The target is an acyl-CoA thioesterase from Eubacteriales, possibly just one domain of it: MRTLEEVKEFFQNDVYATGTTGIEILEARPGYAKVSLSIDERHMNAANRVMGAVYYTMADFAFAVANNYDMEEAVTVTLSSQISFLSAAKGNRLFAEARVLKEGYGTTFYTVEVMDELGTQIAMVSSSGYRMHRT

The starting design is a 79-residue helical minibinder: QARILAEQLVRLAREGGAYLFANGDYEADALEHYRYFINDMQDALEEFRGDPELRALYEIGRRRLRELRERFDREAAAQ

Modelled complex:
């Protein structure tokens, strides 16, 4: 089983998620991942609200981490996602928690909850993907 | 939650594994991956077979997977 440090080192190559957006990995294990983001001006739209795409980016990254923290053997690609926006963020720090619903031979089905540090339920994502071997 | 899984399954069954067929390991093993994908979807569908609250989703999923399998069979025969 890979350590959290090894997972973080591998996923630093996901520059959009970790660099441009600024997402940090807090926990990663089979069937679960938790990531965080400190909100700053990069995430705001012209109306001074967090862009909805930020929430989805966090959710898709958490999904990828939960499925791919041992990336040397296989890569999971997202096939379908649905996001429901439930509330505006009220705090300044966001979390996304990905939890497995089912895994087949290659298919994987997850939910991802997006919340802030105040406990606000911001979004819920249902994601499905497929595990592809690296070649 | 079973309903969330069933809804995602039905949505994925409608669109099939188009991404896998077109962009994944298409050249070498596309048909094998598509077969695995369809089998996984069928196995997941079976979890809803007897649930009265999910009957409508189960029937939609069953129809869509049948159609997807028929398309796969046509494409495989053309190979």
């Amino acid at each position: 089983m890979r350590t959290l440090e090894e997972v973080k080192e591998f996923f630093q190559n996901d520059v959009y998620a970790t660099g441009t957006t600024g997402i940090e990995i807090l926990e990663a294990r089979p069937g679960y991942a938790k990531v965080s983001l400190s909100i700053d001006e990069r995430h705001m739209n012209a109306a001074n609200r967090v862009m909805g795409a930020v929430y989805y980016t966090m959710a898709d990254f958490a999904f990828a981490v939960a499925n791919n923290y041992d990336m040397e053997e296989a890569v999971t690609v997202t096939l379908s996602s649905q996001i429901s926006f439930l509330s505006a963020a009220k705090g300044n720090r966001l979390f996304a928690e990905a939890r497995v619903l089912k895994e087949g031979y290659g298919t994987t089905f997850y939910t991802v909850e997006v919340m802030d540090e105040l406990g606000t339920q911001i979004a819920m994502v249902s994601s499905s993907g497929y595990r592809m071997h690296r070649t | 939650q079973a309903r969330i899984l069933a809804e995602q399954l039905v949505r994925l069954a409608r669109e099939g594994g188009a991404y896998l067929f077109a962009n994944g390991d298409y050249e070498a093993d596309a048909l094998e991956h598509y077969r695995y994908f369809i089998n996984d979807m069928q196995d997941a569908l079976e979890e809803f077979r007897g649930d009265p609250e999910l009957r409508a989703l189960y029937e939609i999923g069953r129809r869509r997977l049948r159609e997807l399998r028929e398309r796969f069979d046509r494409e495989a025969a053309a190979q």

The site is a stretch of the target's β-strands, including Leu79, Thr107, Phe109 and Tyr130, bordered by loops around Tyr105 and Met132. The binder's first and third helices lie against it, with a short second helix between them. Every structure and outcome here is a computed prediction, and none comes from a lab measurement.

## Round 1: Leu12, Tyr19 and Leu20

All three binder residues touch the target's Leu79, with Leu12 also reaching Phe109, Tyr19 Val77, and Leu20 Tyr130 and Met132. Is predicted binding tighter or looser after L12F+Y19R+L20R? Much looser, so the starting design remains the reference, our best so far. Phe12 adds contacts, but both arginines largely leave the target. Charge probably suits this greasy patch poorly, though no swap is isolated.

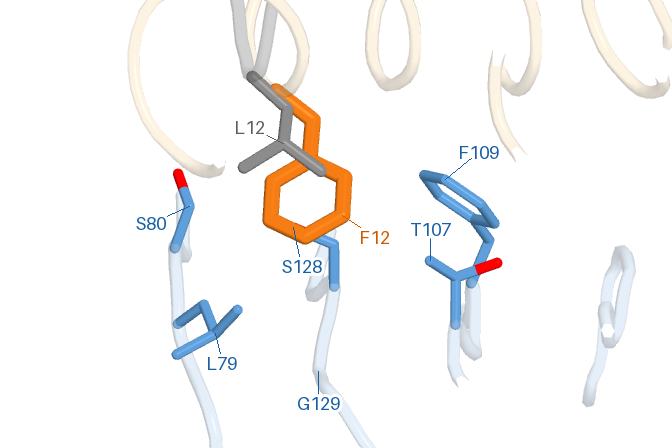
L12F near the target's Leu79, Thr107, Phe109 and Ser128, with the old side chain gray, the new one orange and target residues blue. Here and below, any dashes link polar atoms that lie close in one sampled model; only those that persist from model to model count as bonds in the text.

## Round 2: Glu47

The binder's Glu47 forms a salt bridge with the target's Lys102. Could E47Y cost the binder some of its predicted grip? No, it stays about the same, and the swap is dropped. Tyrosine rests against the lysine, perhaps making up for the lost charge pair.

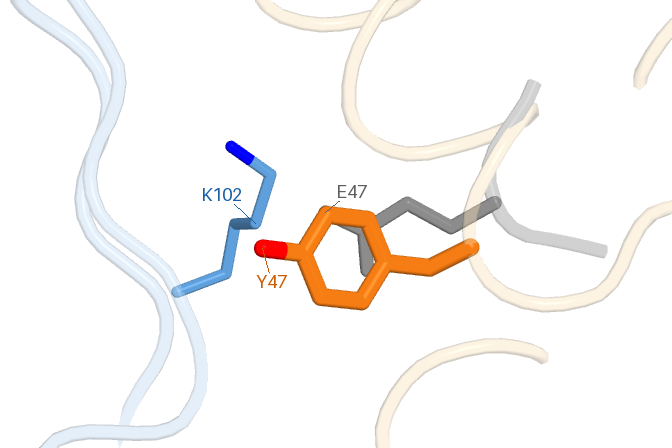
E47Y beside the target's Lys102.

## Round 3: Arg11, Tyr36 and Phe37

The binder's Arg11 hydrogen-bonds to the target's Gln82, Tyr36 leans on Tyr105, and Phe37 meets Leu79, Thr107 and Tyr130. Does R11K+Y36F+F37L disrupt the modelled association? Yes, it weakens. Phe36 keeps its partner, but Lys11 loses the hydrogen bond and Leu37 misses Thr107. Either loss could be responsible.

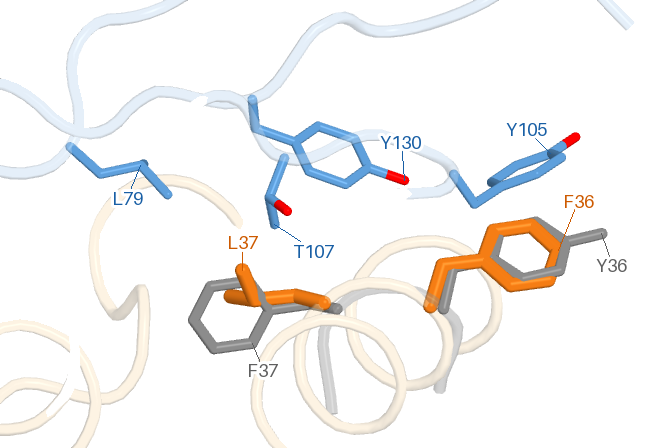
F37L and Y36F with the target's Leu79, Tyr105, Thr107 and Tyr130.

## Round 4: Leu5, Leu9 and Asp40

The binder's Leu5 touches the target's Leu101, Lys102 and Phe109, while Leu9 grazes Phe109. Asp40 hydrogen-bonds to the backbone of target residues 105–107 and to Thr107's side chain. Tighter or looser after L5A+L9I+D40A? Far looser in the prediction, which cannot place the binder reliably. Alanine can reproduce neither aspartate's bonds nor leucine's bulk, and both may matter.

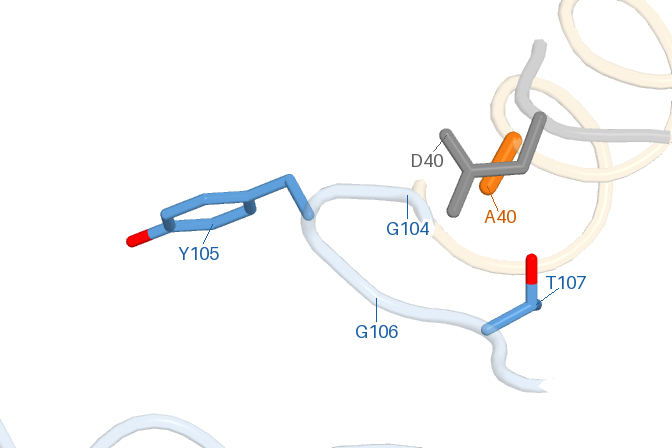
D40A beside the target's Gly104, Tyr105, Gly106 and Thr107.

## Round 5: Gln8

The binder's Gln8 lies against the target's Phe109 and Ser126. Could Q8M loosen the computed grip? No, it tightens, and this becomes the reference. Methionine keeps those partners and extends to Ser127 and Ser128, while the binder's Leu9 settles against Phe109. A flexible, nonpolar chain probably covers the ring and adjoining strand better than an amide.

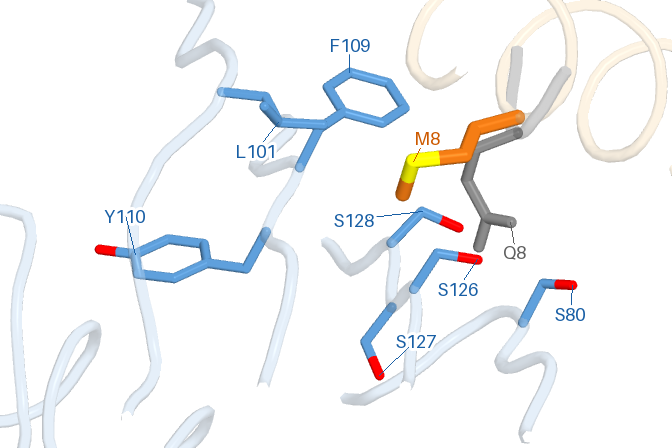
Q8M with the target's Phe109 and Ser126 to Ser128.

## Round 6: Glu7, Met8 and Leu31

Of these binder residues, only Met8 steadily touches the target, at Phe109 and the serines. Does E7R+M8E+L31E disrupt the predicted association? Yes, severely. Glu8 hydrogen-bonds to the target's Ser128 but gives up Ser126 and Ser127, and the other two stay clear of the interface. Burying a charge beside Phe109 is a plausible cost, though the other swaps may contribute.

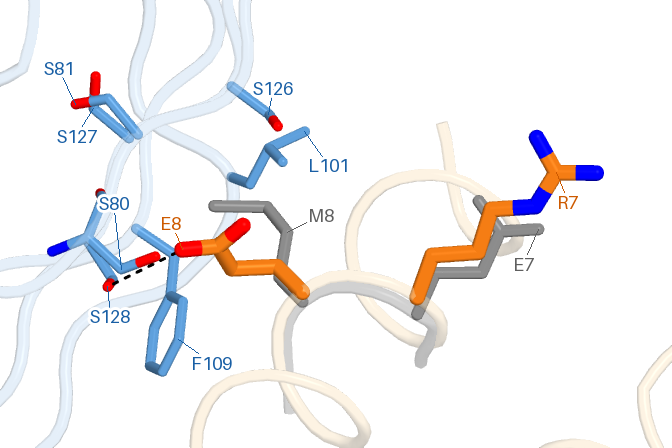
M8E and E7R with the target's Phe109 and Ser126 to Ser128.

## Round 7: Tyr19

The binder's Tyr19 covers the target's Val77 and Leu79. Is modelled binding tighter or looser after Y19E? Neither, really, and the reference stands. Glutamate touches both residues too, suggesting that a ring is optional here.

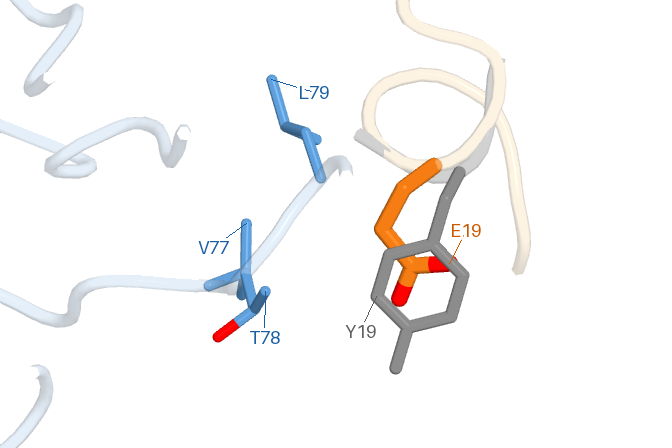
Y19E beside the target's Val77, Thr78 and Leu79.

## Round 8: Leu9

The binder's Leu9 sits against the target's Phe109. Could L9M cost some predicted grip? No, it holds about level, and leucine stays. Methionine only skims the ring, while the binder's Ala44 now meets it, possibly compensating.

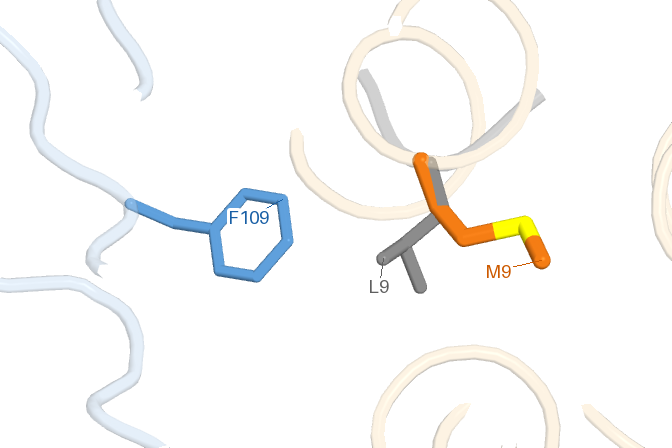
L9M beside the target's Phe109.

## Round 9: Leu20

In the reference, the binder's Leu20 touches the target's Tyr130 and Met132. Does L20I disturb the computed association? No, it is essentially unaffected, and the swap is set aside. Isoleucine adds the target's Val77 and Leu79, but the binder's Tyr19 leaves Leu79, so the changes may cancel.

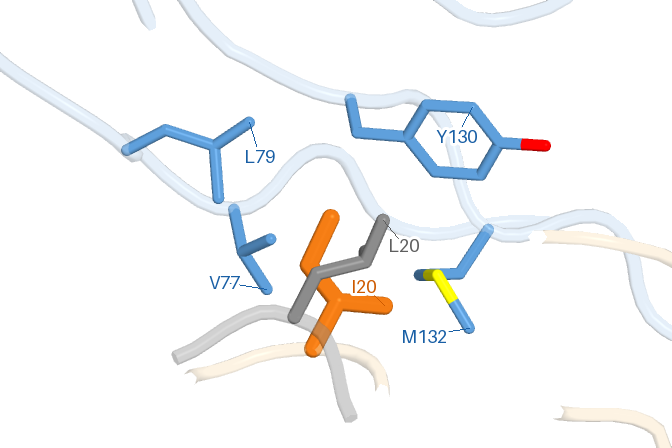
L20I with the target's Val77, Leu79, Tyr130 and Met132.

## Round 10: Ala6, Leu20 and His33

The binder's Ala6 is off the interface, and Leu20 meets the target's Tyr130 and Met132. His33 hydrogen-bonds to the target's Tyr130 and the backbone of His133. Tighter or looser after A6L+L20I+H33N? Predicted tighter, and all three enter the reference.

Leu6 makes no steady contact, Ile20 adds the target's Leu79, and Asn33 preserves histidine's bonds. The binder's Tyr26 gains a hydrogen bond to the target's Glu73 and contacts with Val75 and His133. The smaller asparagine may let this region nestle closer. L20I alone changed little, but the credit cannot be assigned to one swap.

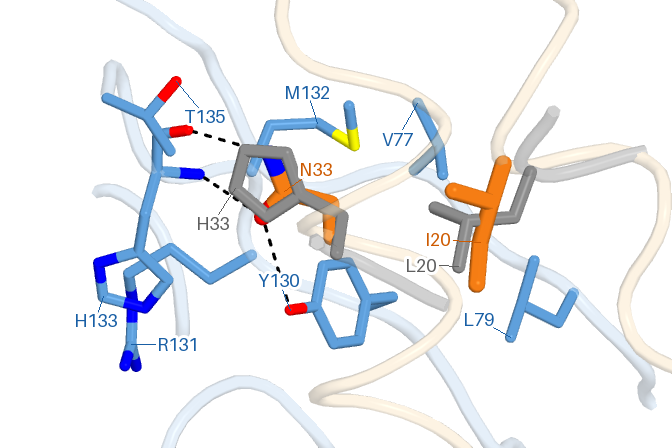
H33N and L20I with the target's Leu79, Tyr130, Met132 and His133.

## Round 11: Glu32, Tyr36 and Met41

The binder's Glu32 touches the target's Thr135, Tyr36 rests on Tyr105, and Met41 brushes Phe109. Could E32Y+Y36L+M41V cost some modelled grip? Yes, it loosens. Tyr32 and Leu36 both gain the target's His133, but Val41 falls short of the surface. The binder's Tyr26 loses Glu73 and Val75, and its Glu15 loses a bond to Ser80, which may outweigh the gains.

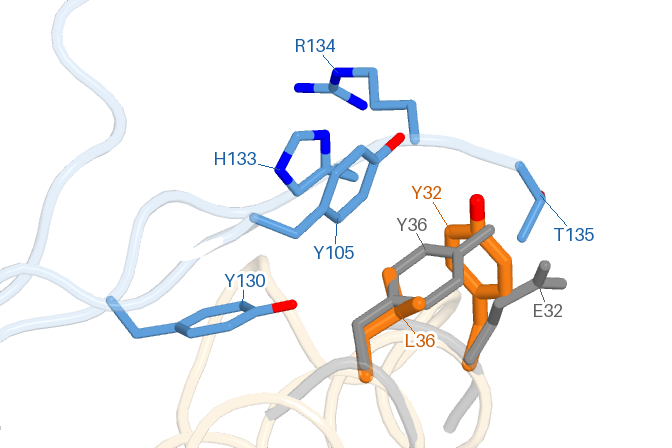
Y36L and E32Y with the target's Tyr105, His133 and Thr135.

## Round 12: Gln1

The binder's Gln1 only grazes the target's Leu101. Does Q1L disrupt the predicted association? Yes, badly. Leucine makes fuller contact with Leu101, while the binder's distant Tyr26 loses its bond to the target's Glu73. The contacts do not explain so large a drop.

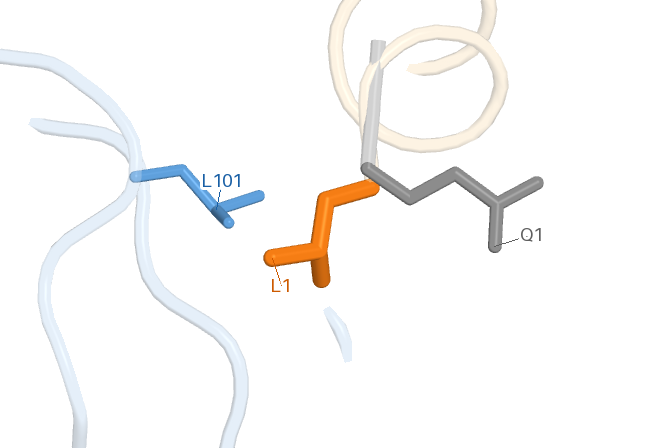
Q1L beside the target's Leu101.

## Round 13: Leu5

The binder's Leu5 now lies against the target's Lys102 and Phe109. Is computed binding tighter or looser after L5Y? About the same, so leucine stays. Tyrosine keeps both partners, suggesting there is room for a larger side chain.

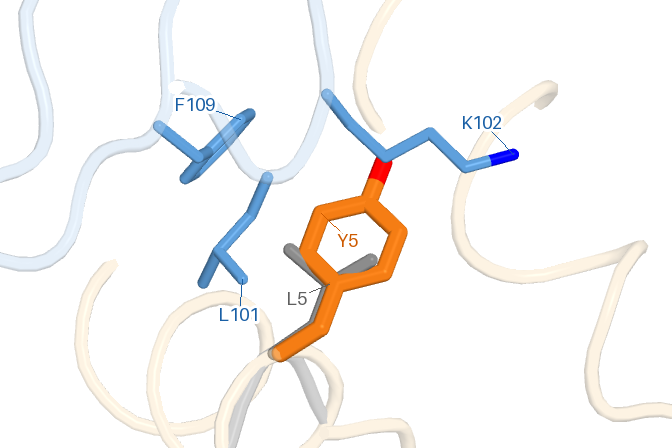
L5Y with the target's Leu101, Lys102 and Phe109.

## Round 14: Ile4, Asp29 and Phe37

The binder's Ile4 touches the target's Leu101, Asp29 meets Arg134 and hydrogen-bonds to Thr135, and Phe37 spans Leu79, Thr107 and Tyr130. Could I4E+D29E+F37L weaken the predicted grip? Yes, greatly. Glu4 trades Leu101 for a bond to Ser126, Glu29 loses Arg134 and the bond to Thr135's backbone, and Leu37 retains only Tyr130. Lost nonpolar cover and an overlong acid could both contribute.

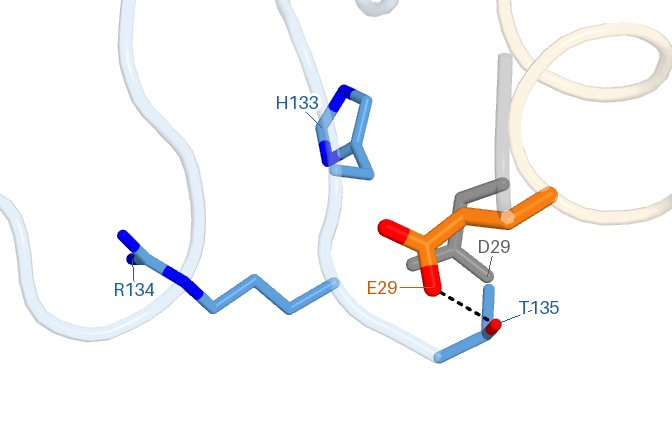
D29E with the target's His133, Arg134 and Thr135.

## Round 15: Gln1, Tyr26 and Glu47

The binder's Gln1 skims the target's Leu101, and Glu47 pairs with Lys102. Tyr26 bonds to the target's Glu73 and lies against Val75 and residues 132–134. Does Q1Y+Y26F+E47K disrupt the modelled association? Yes, severely. Tyr1 rests on Leu101, but Phe26, lacking the hydroxyl, loses steady contact, and Lys47 puts a positive charge near Lys102. Any of the three could be costly.

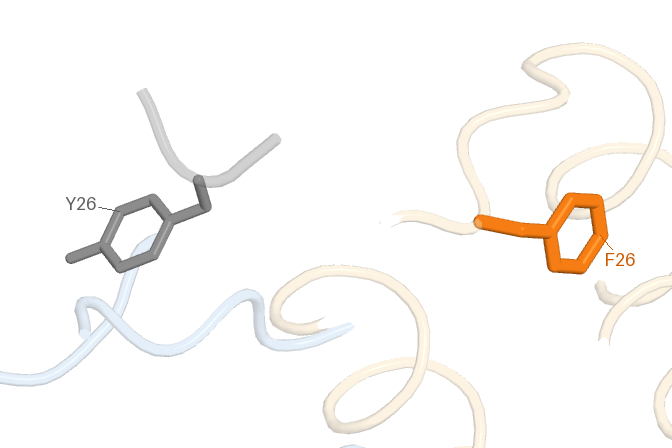
Y26F, with the old binder laid onto the new pose.

## Round 16: Leu5, Glu32 and Asn33

The binder's Leu5 meets the target's Lys102 and Phe109, Glu32 touches Thr135, and Asn33 bonds to Tyr130 and His133. Tighter or looser after L5N+E32K+N33M? Predicted far looser, with no dependable binding position emerging. Making a greasy contact polar while removing a hydrogen-bonding amide may undermine both ends of the interface.

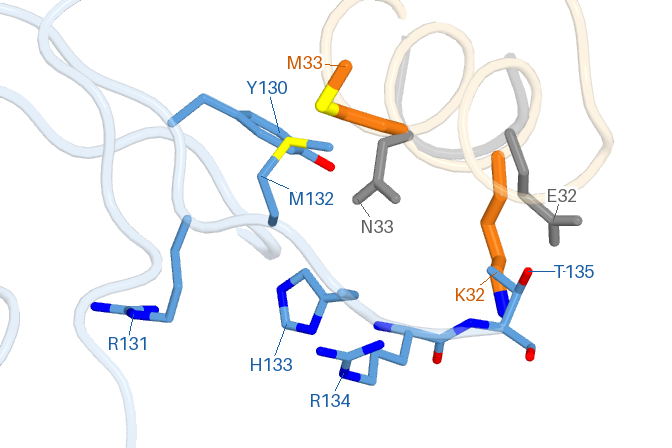
N33M and E32K laid onto the reference pose, near the target's Tyr130 to Thr135.

## Round 17: Arg11

The binder's Arg11 hydrogen-bonds to the target's Gln82. Could R11Q cost some computed grip? Yes, it loosens. Glutamine merely brushes the target's Ser80. Lysine also missed the bond in round 3, so arginine's long reach and guanidinium tip probably matter more than charge alone.

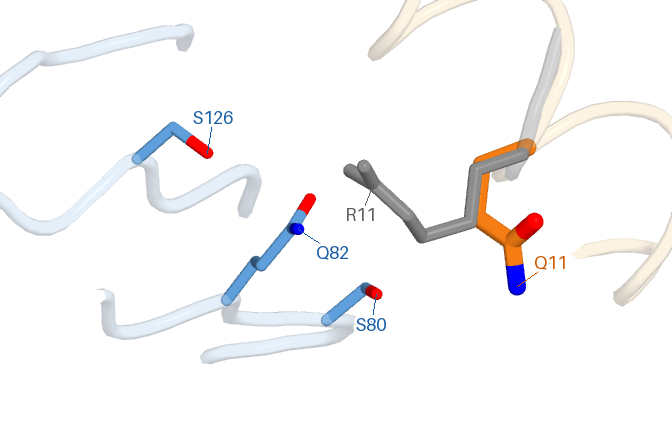
R11Q with the target's Ser80, Gln82 and Ser126.

## Round 18: Tyr26

From a binder loop, Tyr26 links the target's Glu73 and Val75 with residues 132–134. Does Y26I disrupt the predicted association? Yes, drastically. Isoleucine makes no lasting contact, and the binder's Ile20 loses the target's Leu79 and Met132. Since phenylalanine also came away in round 15, this spot seems to need the hydroxyl as well as the ring.

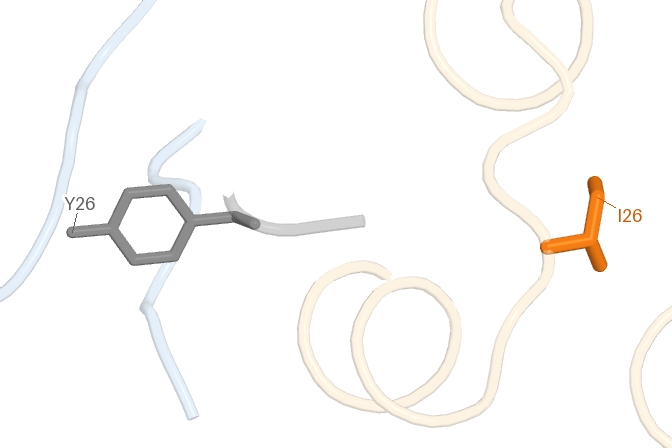
Y26I, with the old binder laid onto the new pose.

## Round 19: Asn33

The binder's Asn33 hydrogen-bonds to the target's Tyr130 and the backbone of His133. Is modelled binding tighter or looser after N33T? Looser. Threonine touches the target's Tyr130 and Met132 but forms none of those bonds, and the binder's Tyr26 and Asp29 lose bonds too. Its short, branched side chain probably cannot reach where asparagine and histidine do.

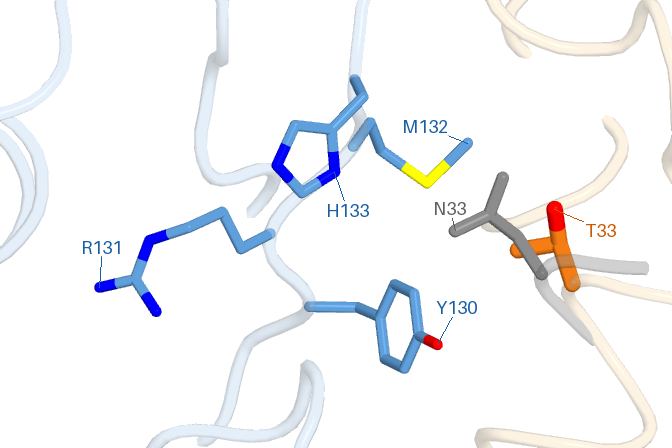
N33T with the target's Tyr130 to His133.

## What this target wants

The best design is the reference from round 10, carrying A6L+Q8M+L20I+H33N: QARILLEMLVRLAREGGAYIFANGDYEADALENYRYFINDMQDALEEFRGDPELRALYEIGRRRLRELRERFDREAAAQ

It is predicted to bind far better than the start, with a confidently modelled interface.

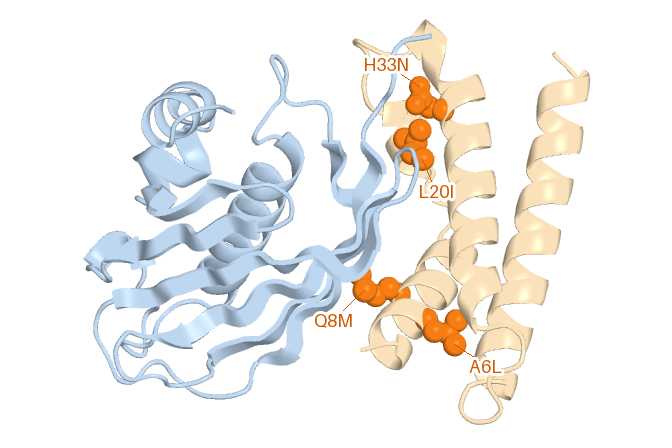
The final complex, with the target pale blue, the binder pale orange and the side chains that differ from the start as orange spheres.

The predictions favor nonpolar cover over the target's Leu79, Phe109 and Tyr130. On the binder, that means methionine at 8, leucine or tyrosine at 5, leucine or isoleucine at 20, and probably Leu12 and Phe37.

Around this center, they favor polar groups of the right reach. Single swaps support the binder's Tyr26 for the target's Glu73, Asn33 for Tyr130 and His133, and Arg11 for Gln82. The binder's Asp40 and Asp29 bond to target loop backbone and look worth keeping, although each was changed only alongside other residues.

Binder positions 9, 19 and 47 tolerate the single swaps tried. The predictions disfavor nonpolar replacements for Tyr26, threonine at 33, glutamine at 11 and, for unclear reasons, leucine at 1. Combined swaps also caution against charges at 4, 8 or 20, small or polar residues at 5, and a lysine facing the target's Lys102.